# A minibinder for an Actinomycetes glutaredoxin domain-containing protein

Target sequence: MNNNYYIDSIILENCPYSIKAENLLKKHNIPINIITVDHDNKHKYKTSQINSFPQLYLKNKLKKDSLLLGGYDDLNYVFTKFKNKQITNKNITQFMNKYKWAKKPTLRLIQLINNNIYE

Starting binder, 73 residues: SMSLDQRLNQVTLMLLIYQDESAEMKMEEQAEAQGQKKGGLSKAARKAAAAELRRKIAELERQKRELQRQLAQ

The predicted pose of the binder on its target:
């Protein structure tokens, strides 16, 4: 069931950062779901945690819980730190302290962006 | 194809994931023994799940040692 994680991407039409996020995920063949929001409906997607676009979430098809990753800059930072990089407890702990994410979803995100498939 | 470094990273990440699941399972066992957790897996199902995690961890540790040996060459 390692393929149950994906990035749920709420993007705004004609938004440069939404385009950059989508391109980054597609370039690396990351499982993605895209919800495209037009300008008339953008207010429906504003939350106390994020009021800009894109809004990127780590989700699991079998679970209700999700992790808000943030926008393009947050996504790009995760790739810079962990895509094809050495994975250690130290690196993960430093990252978790910065973002205050729980350990399990953080490990799953790192696994997802590295296209790790368990056989 | 995946390089030896990439395989070592994959195995290391899976070990961290399974070790975290094992620690979570131990915490759930302790909470249930103290009457602090309602329901969940039966005792037999928990034992089977713990045994499966131990097997996965042992196999990944074997793979990690072999990959480290290959990289040292």
């Amino acid at each position: 069931m390692n393929n149950n994680y994906y990035i749920d991407s709420i993007i705004l039409e004609n938004c440069p950062y939404s385009i950059k996020a989508e391109n980054l995920l597609k370039k690396h063949n990351i499982p993605i779901n895209i919800i495209t929001v037009d300008h008339d409906n953008k207010h429906k997607y504003k939350t106390s945690q994020i009021n800009s676009f894109p809004q990127l979430y780590l989700k699991n098809k079998l679970k209700k819980d999700s992790l808000l990753l943030g926008g393009y800059d947050d996504l790009n930072y995760v790739f810079t730190k962990f895509k094809n990089k050495q994975i250690t407890n130290k690196n993960i702990t430093q990252f978790m302290n910065k973002y205050k994410w729980a350990k399990k979803p953080t490990l799953r995100l790192i696994q997802l962006i590295n296209n790790n498939i368990y056989e | 194809s995946m390089s030896l470094d990439q395989r070592l990273n994959q195995v290391t990440l899976m070990l961290l994931i399974y070790q975290d699941e094992s620690a979570e399972m131990k915490m759930e066992e302790q909470a249930e023994a103290q009457g602090q957790k309602k329901g969940g897996l039966s005792k037999a199902a928990r034992k089977a799940a713990a045994a499966e995690l131990r097997r996965k961890i042992a196999e990944l540790e074997r793979q990690k040692r072999e990959l480290q040996r290959q990289l040292a060459q």

The target is a glutaredoxin domain-containing protein from an Actinomycetes bacterium, and the sequence may cover just one domain of it. The site centers on a target helix carrying nonpolar Leu107 and Ile110, polar Gln111, and basic Lys103, Lys104 and Arg108. Nearby are helical Asn89 and Ile92, a loop containing Lys85 and Ile87, and a C-terminal loop running through Asn116 and Ile117.

The binder lays its first helix across this surface, with Asn9 and Gln10 at the loops, Leu13, Leu16 and Ile17 around the target's Leu107, and Glu21 and Glu24 by the basic residues. All structures and binding effects here are computed, and nothing has been measured. Each variant is compared with the parent, meaning the best design up to that point. Changes are always in the binder, and any residue numbered above 73 belongs to the target.

## The lysine pair and the middle of helix 1

D20E is expected to be a much stronger binder than the starting design. The binder's Asp20 only grazes the target's Lys103 and Lys104, whereas Glu20 rests against both, and Ile17 picks up a contact with Lys104 as well. Both side chains are acidic, so added charge is not the explanation, and the model shows no salt bridge from Glu20. A reasonable inference is that this spot rewards a polar side chain that settles against the target, which the extra methylene lets Glu do where Asp does not. D20E becomes the parent.

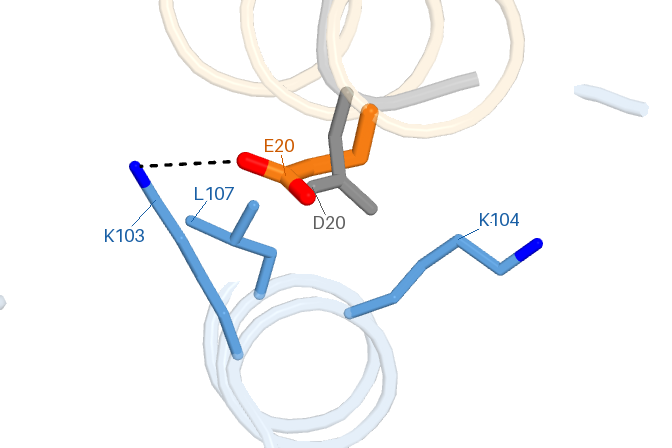
D20E beside the target's Lys103, Lys104 and Leu107, with the old side chain in gray, the new one in orange and target residues in blue. Dashes in these pictures mark polar contacts in a single prediction; the text goes by what most predictions agree on, which may be fewer bonds.

With L13I, the expectation is a binder about as strong as the parent. Leu13 sits among the target's Ile87, Ile110 and Gln111. Ile13 keeps Ile110 and Gln111 but trades Ile87 for Leu107, while Ile17 loses touch with Lys104. The two isomers are equally large and similarly greasy, and this mostly nonpolar patch seems able to take either shape. The parent keeps Leu13.

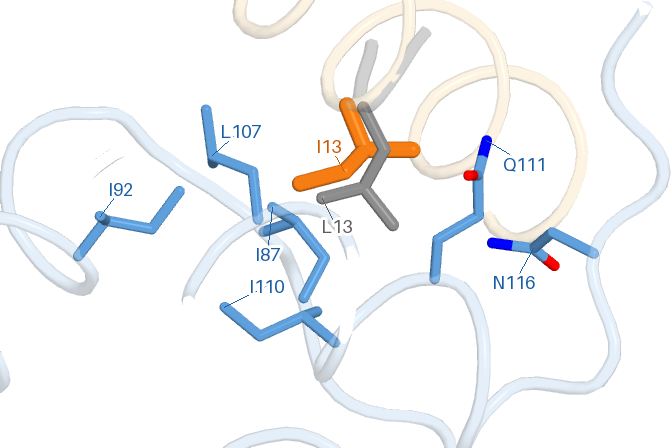
L13I among the target's Ile87, Leu107, Ile110 and Gln111.

M14R also leaves the expected binding strength about where it was. Met14 leans on the target's Tyr118, and Arg14 instead forms a hydrogen bond to the backbone of Ile117. Both side chains are long and flexible, and exchanging a nonpolar contact for a polar one at this edge may simply come out even. Met14 stays.

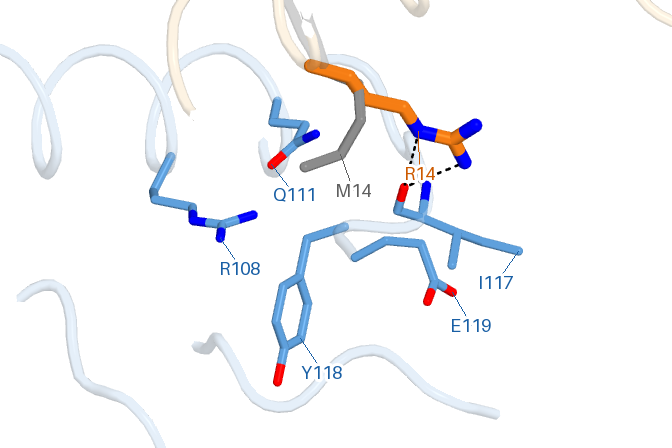
M14R near the target's Gln111, Ile117, Tyr118 and Glu119.

## Helix 1 and the target's loops

Q10L/E21P is expected to be a far weaker binder. In the parent, Gln10 lies against the target's Asn116, and Glu21 contacts Lys104 and forms a salt bridge with Arg108. The variant cannot be placed on the target with confidence, so there are no new contacts to read. Proline removes the charge and lacks the backbone NH that a helix needs, making it a natural suspect. Leu10 also gives up a polar group beside a polar loop, though, and the two effects cannot be separated.

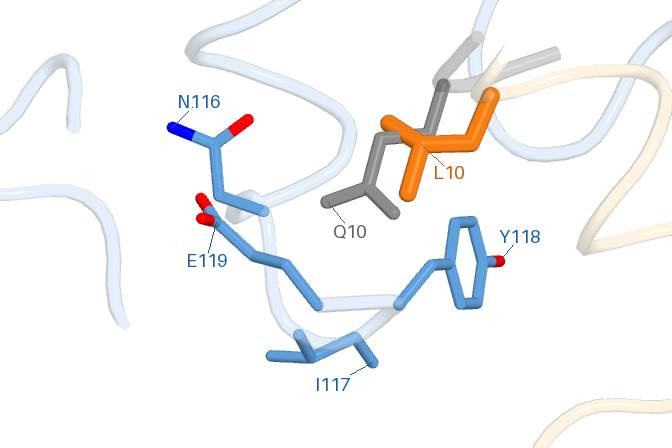
Q10L next to the target's Asn116, Ile117, Tyr118 and Glu119.

The single change N9Q gives what is expected to be a weaker binder. Asn9 forms hydrogen bonds to the backbone of the target's Lys85 and Ile87 and nestles against Gln86 and Ile87. Gln9 keeps the Lys85 bond and still touches Ile87, but the Ile87 hydrogen bond and the Gln86 contact disappear, along with the contact between Ile17 and Lys104. Backbone groups have little freedom to follow a partner, so the same amide on a longer stalk probably fits this loop less well. The parent keeps Asn9.

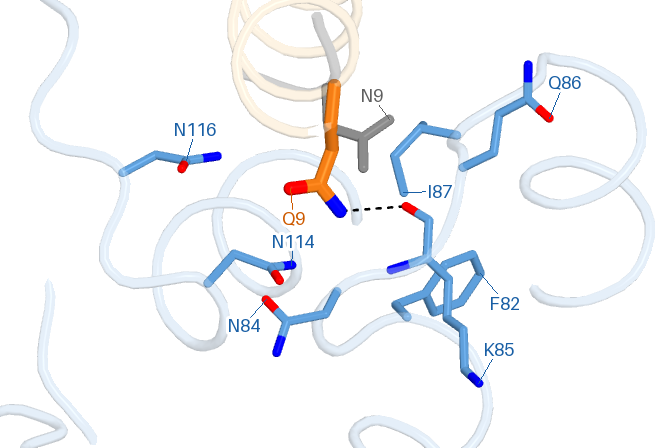
N9Q at the target loop containing Asn84, Lys85, Gln86 and Ile87.

Combining two earlier changes as L13I/M14R yields a binder expected to be neither stronger nor weaker. This time Ile13 has the same neighbors as Leu13, namely the target's Ile87, Ile110 and Gln111, and Arg14 again swaps Tyr118 for a hydrogen bond to the Ile117 backbone. Glu21 gains a salt bridge with Lys104 as Ile17 lets go of that residue. The pair shows no hidden cooperation and is not carried forward.

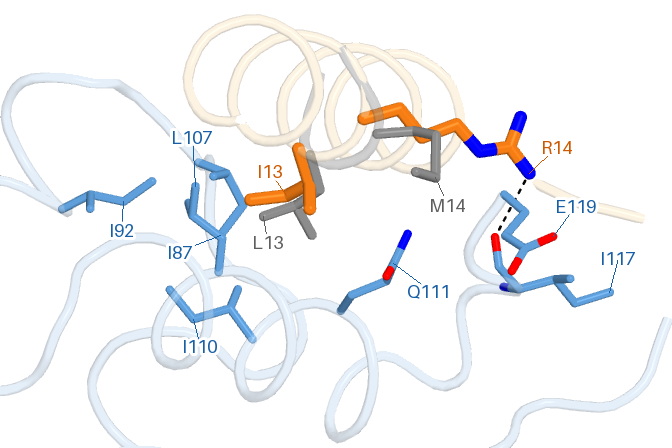
L13I/M14R with the target's Ile87, Leu107, Ile110, Gln111 and Ile117.

## Around Leu107 and Arg108

L16K is expected to be a much weaker binder than the parent. Leu16 lies against the target's Leu107, and with lysine in its place the model finds no reliable binding arrangement. The likely reading is that this position needs a well-fitting nonpolar side chain. Lysine brings a charge to a leucine-against-leucine contact, and that charge could also be repelled by the target's nearby Lys103. Leu16 stays.

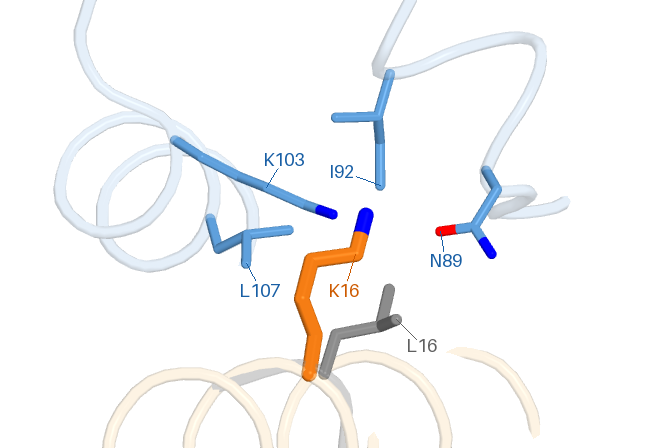
L16K, with the variant laid onto the parent's pose, near the target's Asn89, Ile92, Lys103 and Leu107.

For E21Q, the expected result is a weaker binder. Glu21 touches the target's Lys104 and pairs with Arg108, while Gln21 holds no lasting contact with the target at all. Glutamine has nearly the same size and shape as glutamate, which makes this a fairly clean test of charge. The carboxylate appears to be what draws this side chain to the basic patch, and the parent retains it.

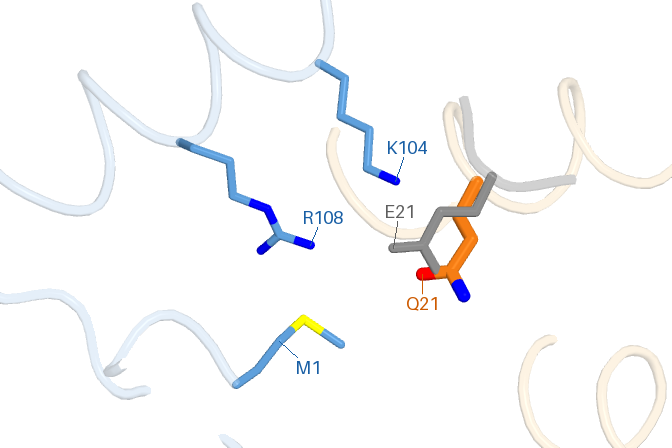
E21Q facing the target's Lys104 and Arg108.

T12R/M14T is likewise expected to be a weaker binder. Thr12 merely brushes the target's Ile87, and the much longer Arg12 does no more than skim Gln86 and Ile87. Thr14 gives up the methionine's contact with Tyr118 for glancing ones with Gln111 and Tyr118. Meanwhile Leu13 shifts from Ile87 to Leu107, and Ile17 loses Lys104. A short threonine may lack the reach that Met and Arg have at position 14, but Arg12 could just as well be responsible. Neither change is kept.

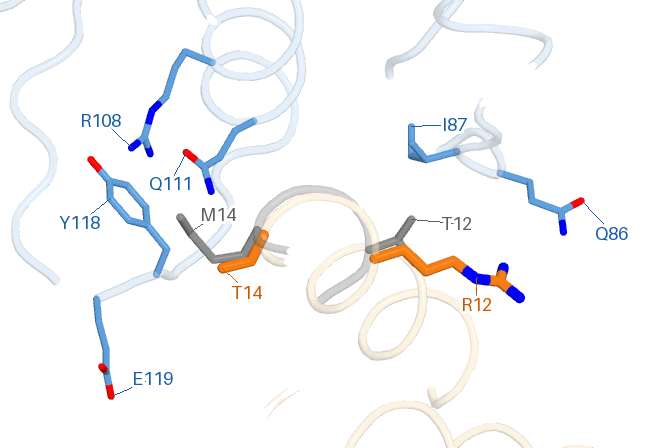
T12R/M14T near the target's Gln86, Ile87, Gln111 and Tyr118.

A far weaker binder is expected from L16T/Y18H. In the parent, Leu16 meets the target's Leu107, and Tyr18 has only a fleeting contact with Glu119. The variant has no dependable placement on the target. Threonine is smaller and more polar than leucine and less at home in a helix, so together with L16K the result casts suspicion on position 16. A contribution from His18 cannot be excluded.

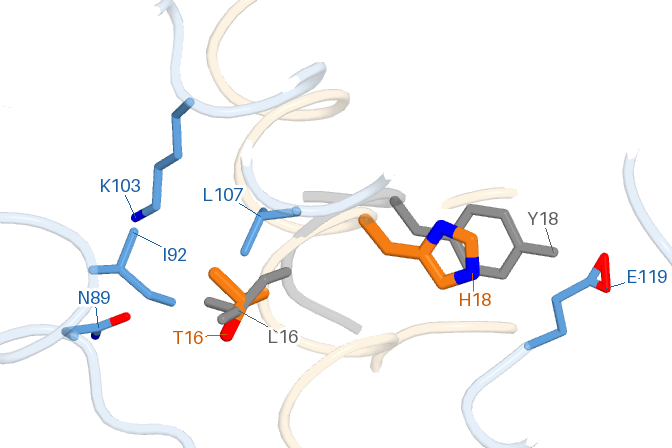
L16T/Y18H with the target's Ile92, Lys103, Leu107 and Glu119.

I17Y/S22L is expected to be a stronger binder. Ile17 touches the target's Lys104, Leu107, Arg108 and Gln111. Tyr17 drops Gln111, keeps the others and adds a hydrogen bond to Arg108, and Glu21 gains a salt bridge with Lys104. Tyrosine is chemically well suited to such a border, with a ring for nonpolar surfaces and a hydroxyl for polar ones. Neither Ser22 nor Leu22 engages the target consistently, although leucine may help by favoring the helix. The gain cannot be assigned to either change alone, and both join D20E in the new parent.

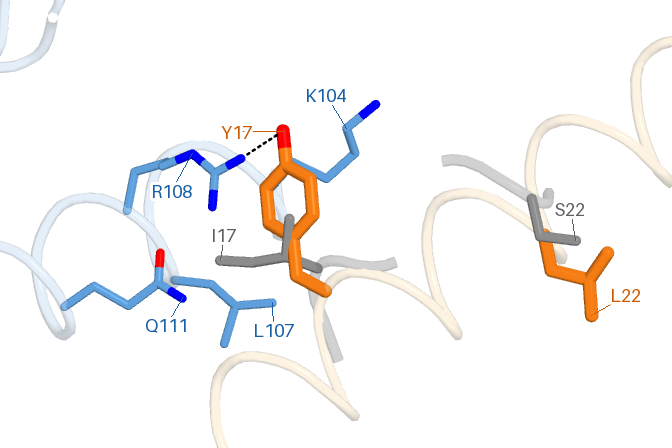
I17Y/S22L with the target's Lys104, Leu107, Arg108 and Gln111.

## From the C-terminal loop to the basic patch

Q10H is expected to bind about as strongly as this parent. Gln10 lies against the target's Asn116 and forms a hydrogen bond to the Ile117 backbone, while His10 keeps only the Asn116 contact. That hydrogen bond seems to contribute little, at least when another polar side chain fills the space. Gln10 stays.

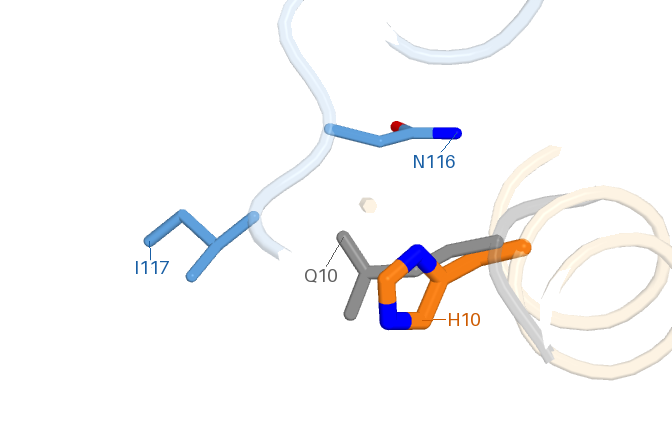
Q10H beside the target's Asn116 and Ile117.

Y17I/E20N also comes out level with the parent in expected binding strength. Restoring Ile17 gives up the hydrogen bond to the target's Arg108 and trades Lys104 for Gln111. Asn20 rests on Lys103 and Leu107, where Glu20 rests on Lys103 and Lys104. Elsewhere, Gln10 gains hydrogen bonds with Asn114 and Asn116, and Met14 reaches Gln111, but Asn9 and Thr12 lose Ile87 and Leu16 loses Leu107.

These gains and losses may offset each other. The tie shows that Tyr17 is not indispensable, and that a short, neutral side chain can serve at position 20 in this combination, perhaps because it still settles against the target. The parent keeps Tyr17 and Glu20.

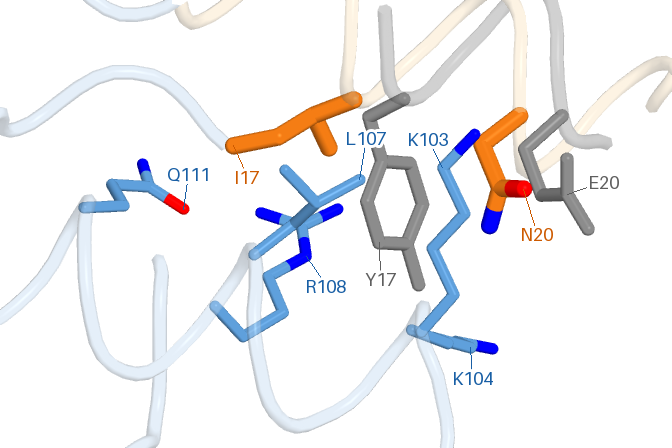
Y17I/E20N among the target's Lys103, Lys104, Leu107, Arg108 and Gln111.

With M14F/K56D, the design is expected to be a much weaker binder. In the current parent, Met14 only grazes the target's Gln111 and Ile117, and Lys56, on the binder's second helix, makes no lasting target contact. No trustworthy complex emerges for the variant, and the old contacts do not explain so large a drop. A rigid ring might crowd the interface at position 14, or the charge reversal at position 56 might unsettle the binder's own fold. Both changes are dropped.

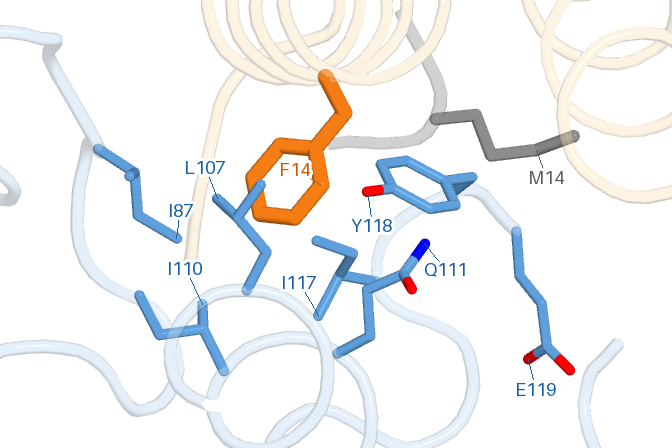
M14F near the target's Gln111, Ile117, Tyr118 and Glu119.

E20Q/E21I is expected to be a weaker binder than the parent. Gln20 preserves the glutamate's contacts with the target's Lys103 and Lys104. Ile21, however, loses the salt bridge to Lys104 and scarcely reaches that residue, and Thr12 slips off Ile87. This agrees with E21Q in suggesting that position 21 needs its negative charge, though neutralizing position 20 may add to the loss. Both glutamates stay.

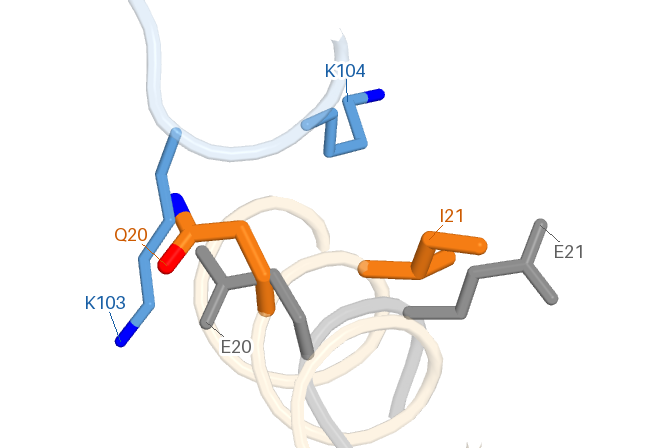
E20Q/E21I opposite the target's Lys103 and Lys104.

The expectation for E20L/E24W is a far weaker binder. In the parent, Glu20 lies against the target's Lys103 and Lys104, and Glu24 both touches Lys104 and forms a salt bridge with it. The model cannot settle on a bound position for the variant. Nonpolar groups offer nothing to the lysines' charged tips, and tryptophan adds considerable bulk. Either could account for the loss, so the individual roles remain open.

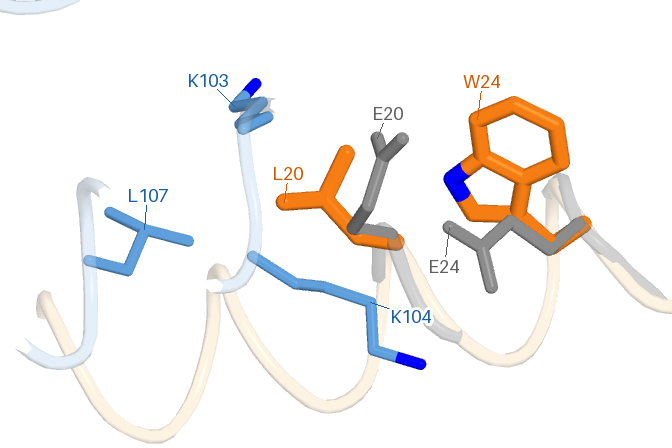
E20L/E24W, with the variant laid onto the parent's pose, by the target's Lys103, Lys104 and Leu107.

L16I/E24I is expected to be a much weaker binder too. Ile16 keeps the contact with the target's Leu107 and adds one with Asn89, while Ile24 still touches Lys104 but cannot form the salt bridge. That lost charge pair is the clearest difference, yet the contacts hardly convey the size of the drop. Isoleucine branches close to the backbone, which might spoil the fit at position 16 or make the helix less stable. The changes are not tested separately, and neither is kept.

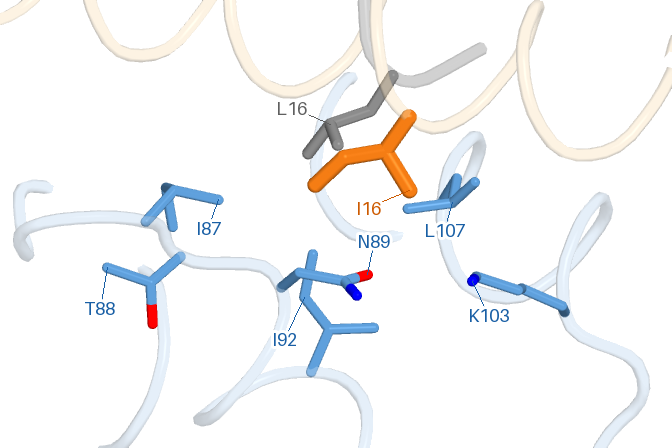
L16I among the target's Ile87, Asn89, Ile92, Lys103 and Leu107.

## The interface as a whole

The best design is D20E/I17Y/S22L. It is expected to be a much stronger binder than the starting design, and its interface is modelled with confidence.

Final sequence: SMSLDQRLNQVTLMLLYYQEELAEMKMEEQAEAQGQKKGGLSKAARKAAAAELRRKIAELERQKRELQRQLAQ

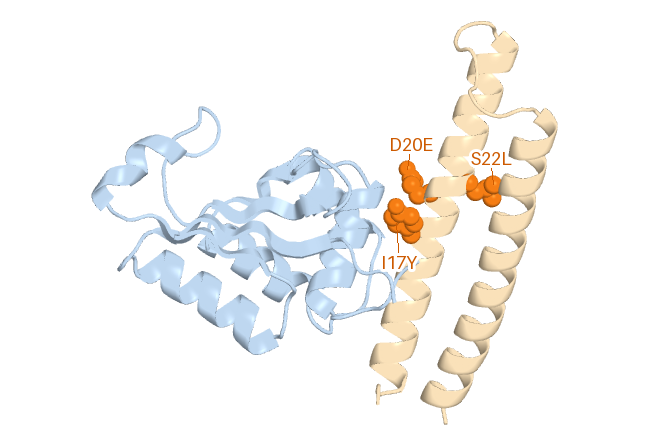
The whole final complex, with the target in pale blue, the binder in pale orange and the side chains that differ from the start as orange spheres.

The predictions favor a helix that is polar at the target's loops, nonpolar in the middle and acidic by the lysines. At the loops they prefer Asn9 to Gln, although the final model shows it resting on the target's Ile87 alongside Thr12, without its earlier hydrogen bonds. Position 10 accepts Gln or His, and position 14 accepts Met or Arg.

In the middle, the predictions favor Leu or Ile at position 13, against the target's Ile110 and Gln111, and Leu at position 16, against Leu107. Every variant that replaces Leu16 is expected to bind far more weakly, though only lysine is tested alone. Position 17 suits a large, mostly nonpolar side chain across Leu107 and Arg108. Tyr17 with Leu22 is the pairing carried forward, and Ile17 does about as well alongside Asn20 and Leu22.

At the basic patch, the predictions favor a polar residue at position 20 that lies against the target's Lys103, with Glu far ahead of Asp. They favor a negative charge at position 21 and, on less direct evidence, at position 24, both facing Lys104. The things to avoid are a positive charge at position 16, a longer amide at position 9, a neutral residue at position 21 and, judging from paired changes, proline within the binding helix or nonpolar replacements for the glutamates.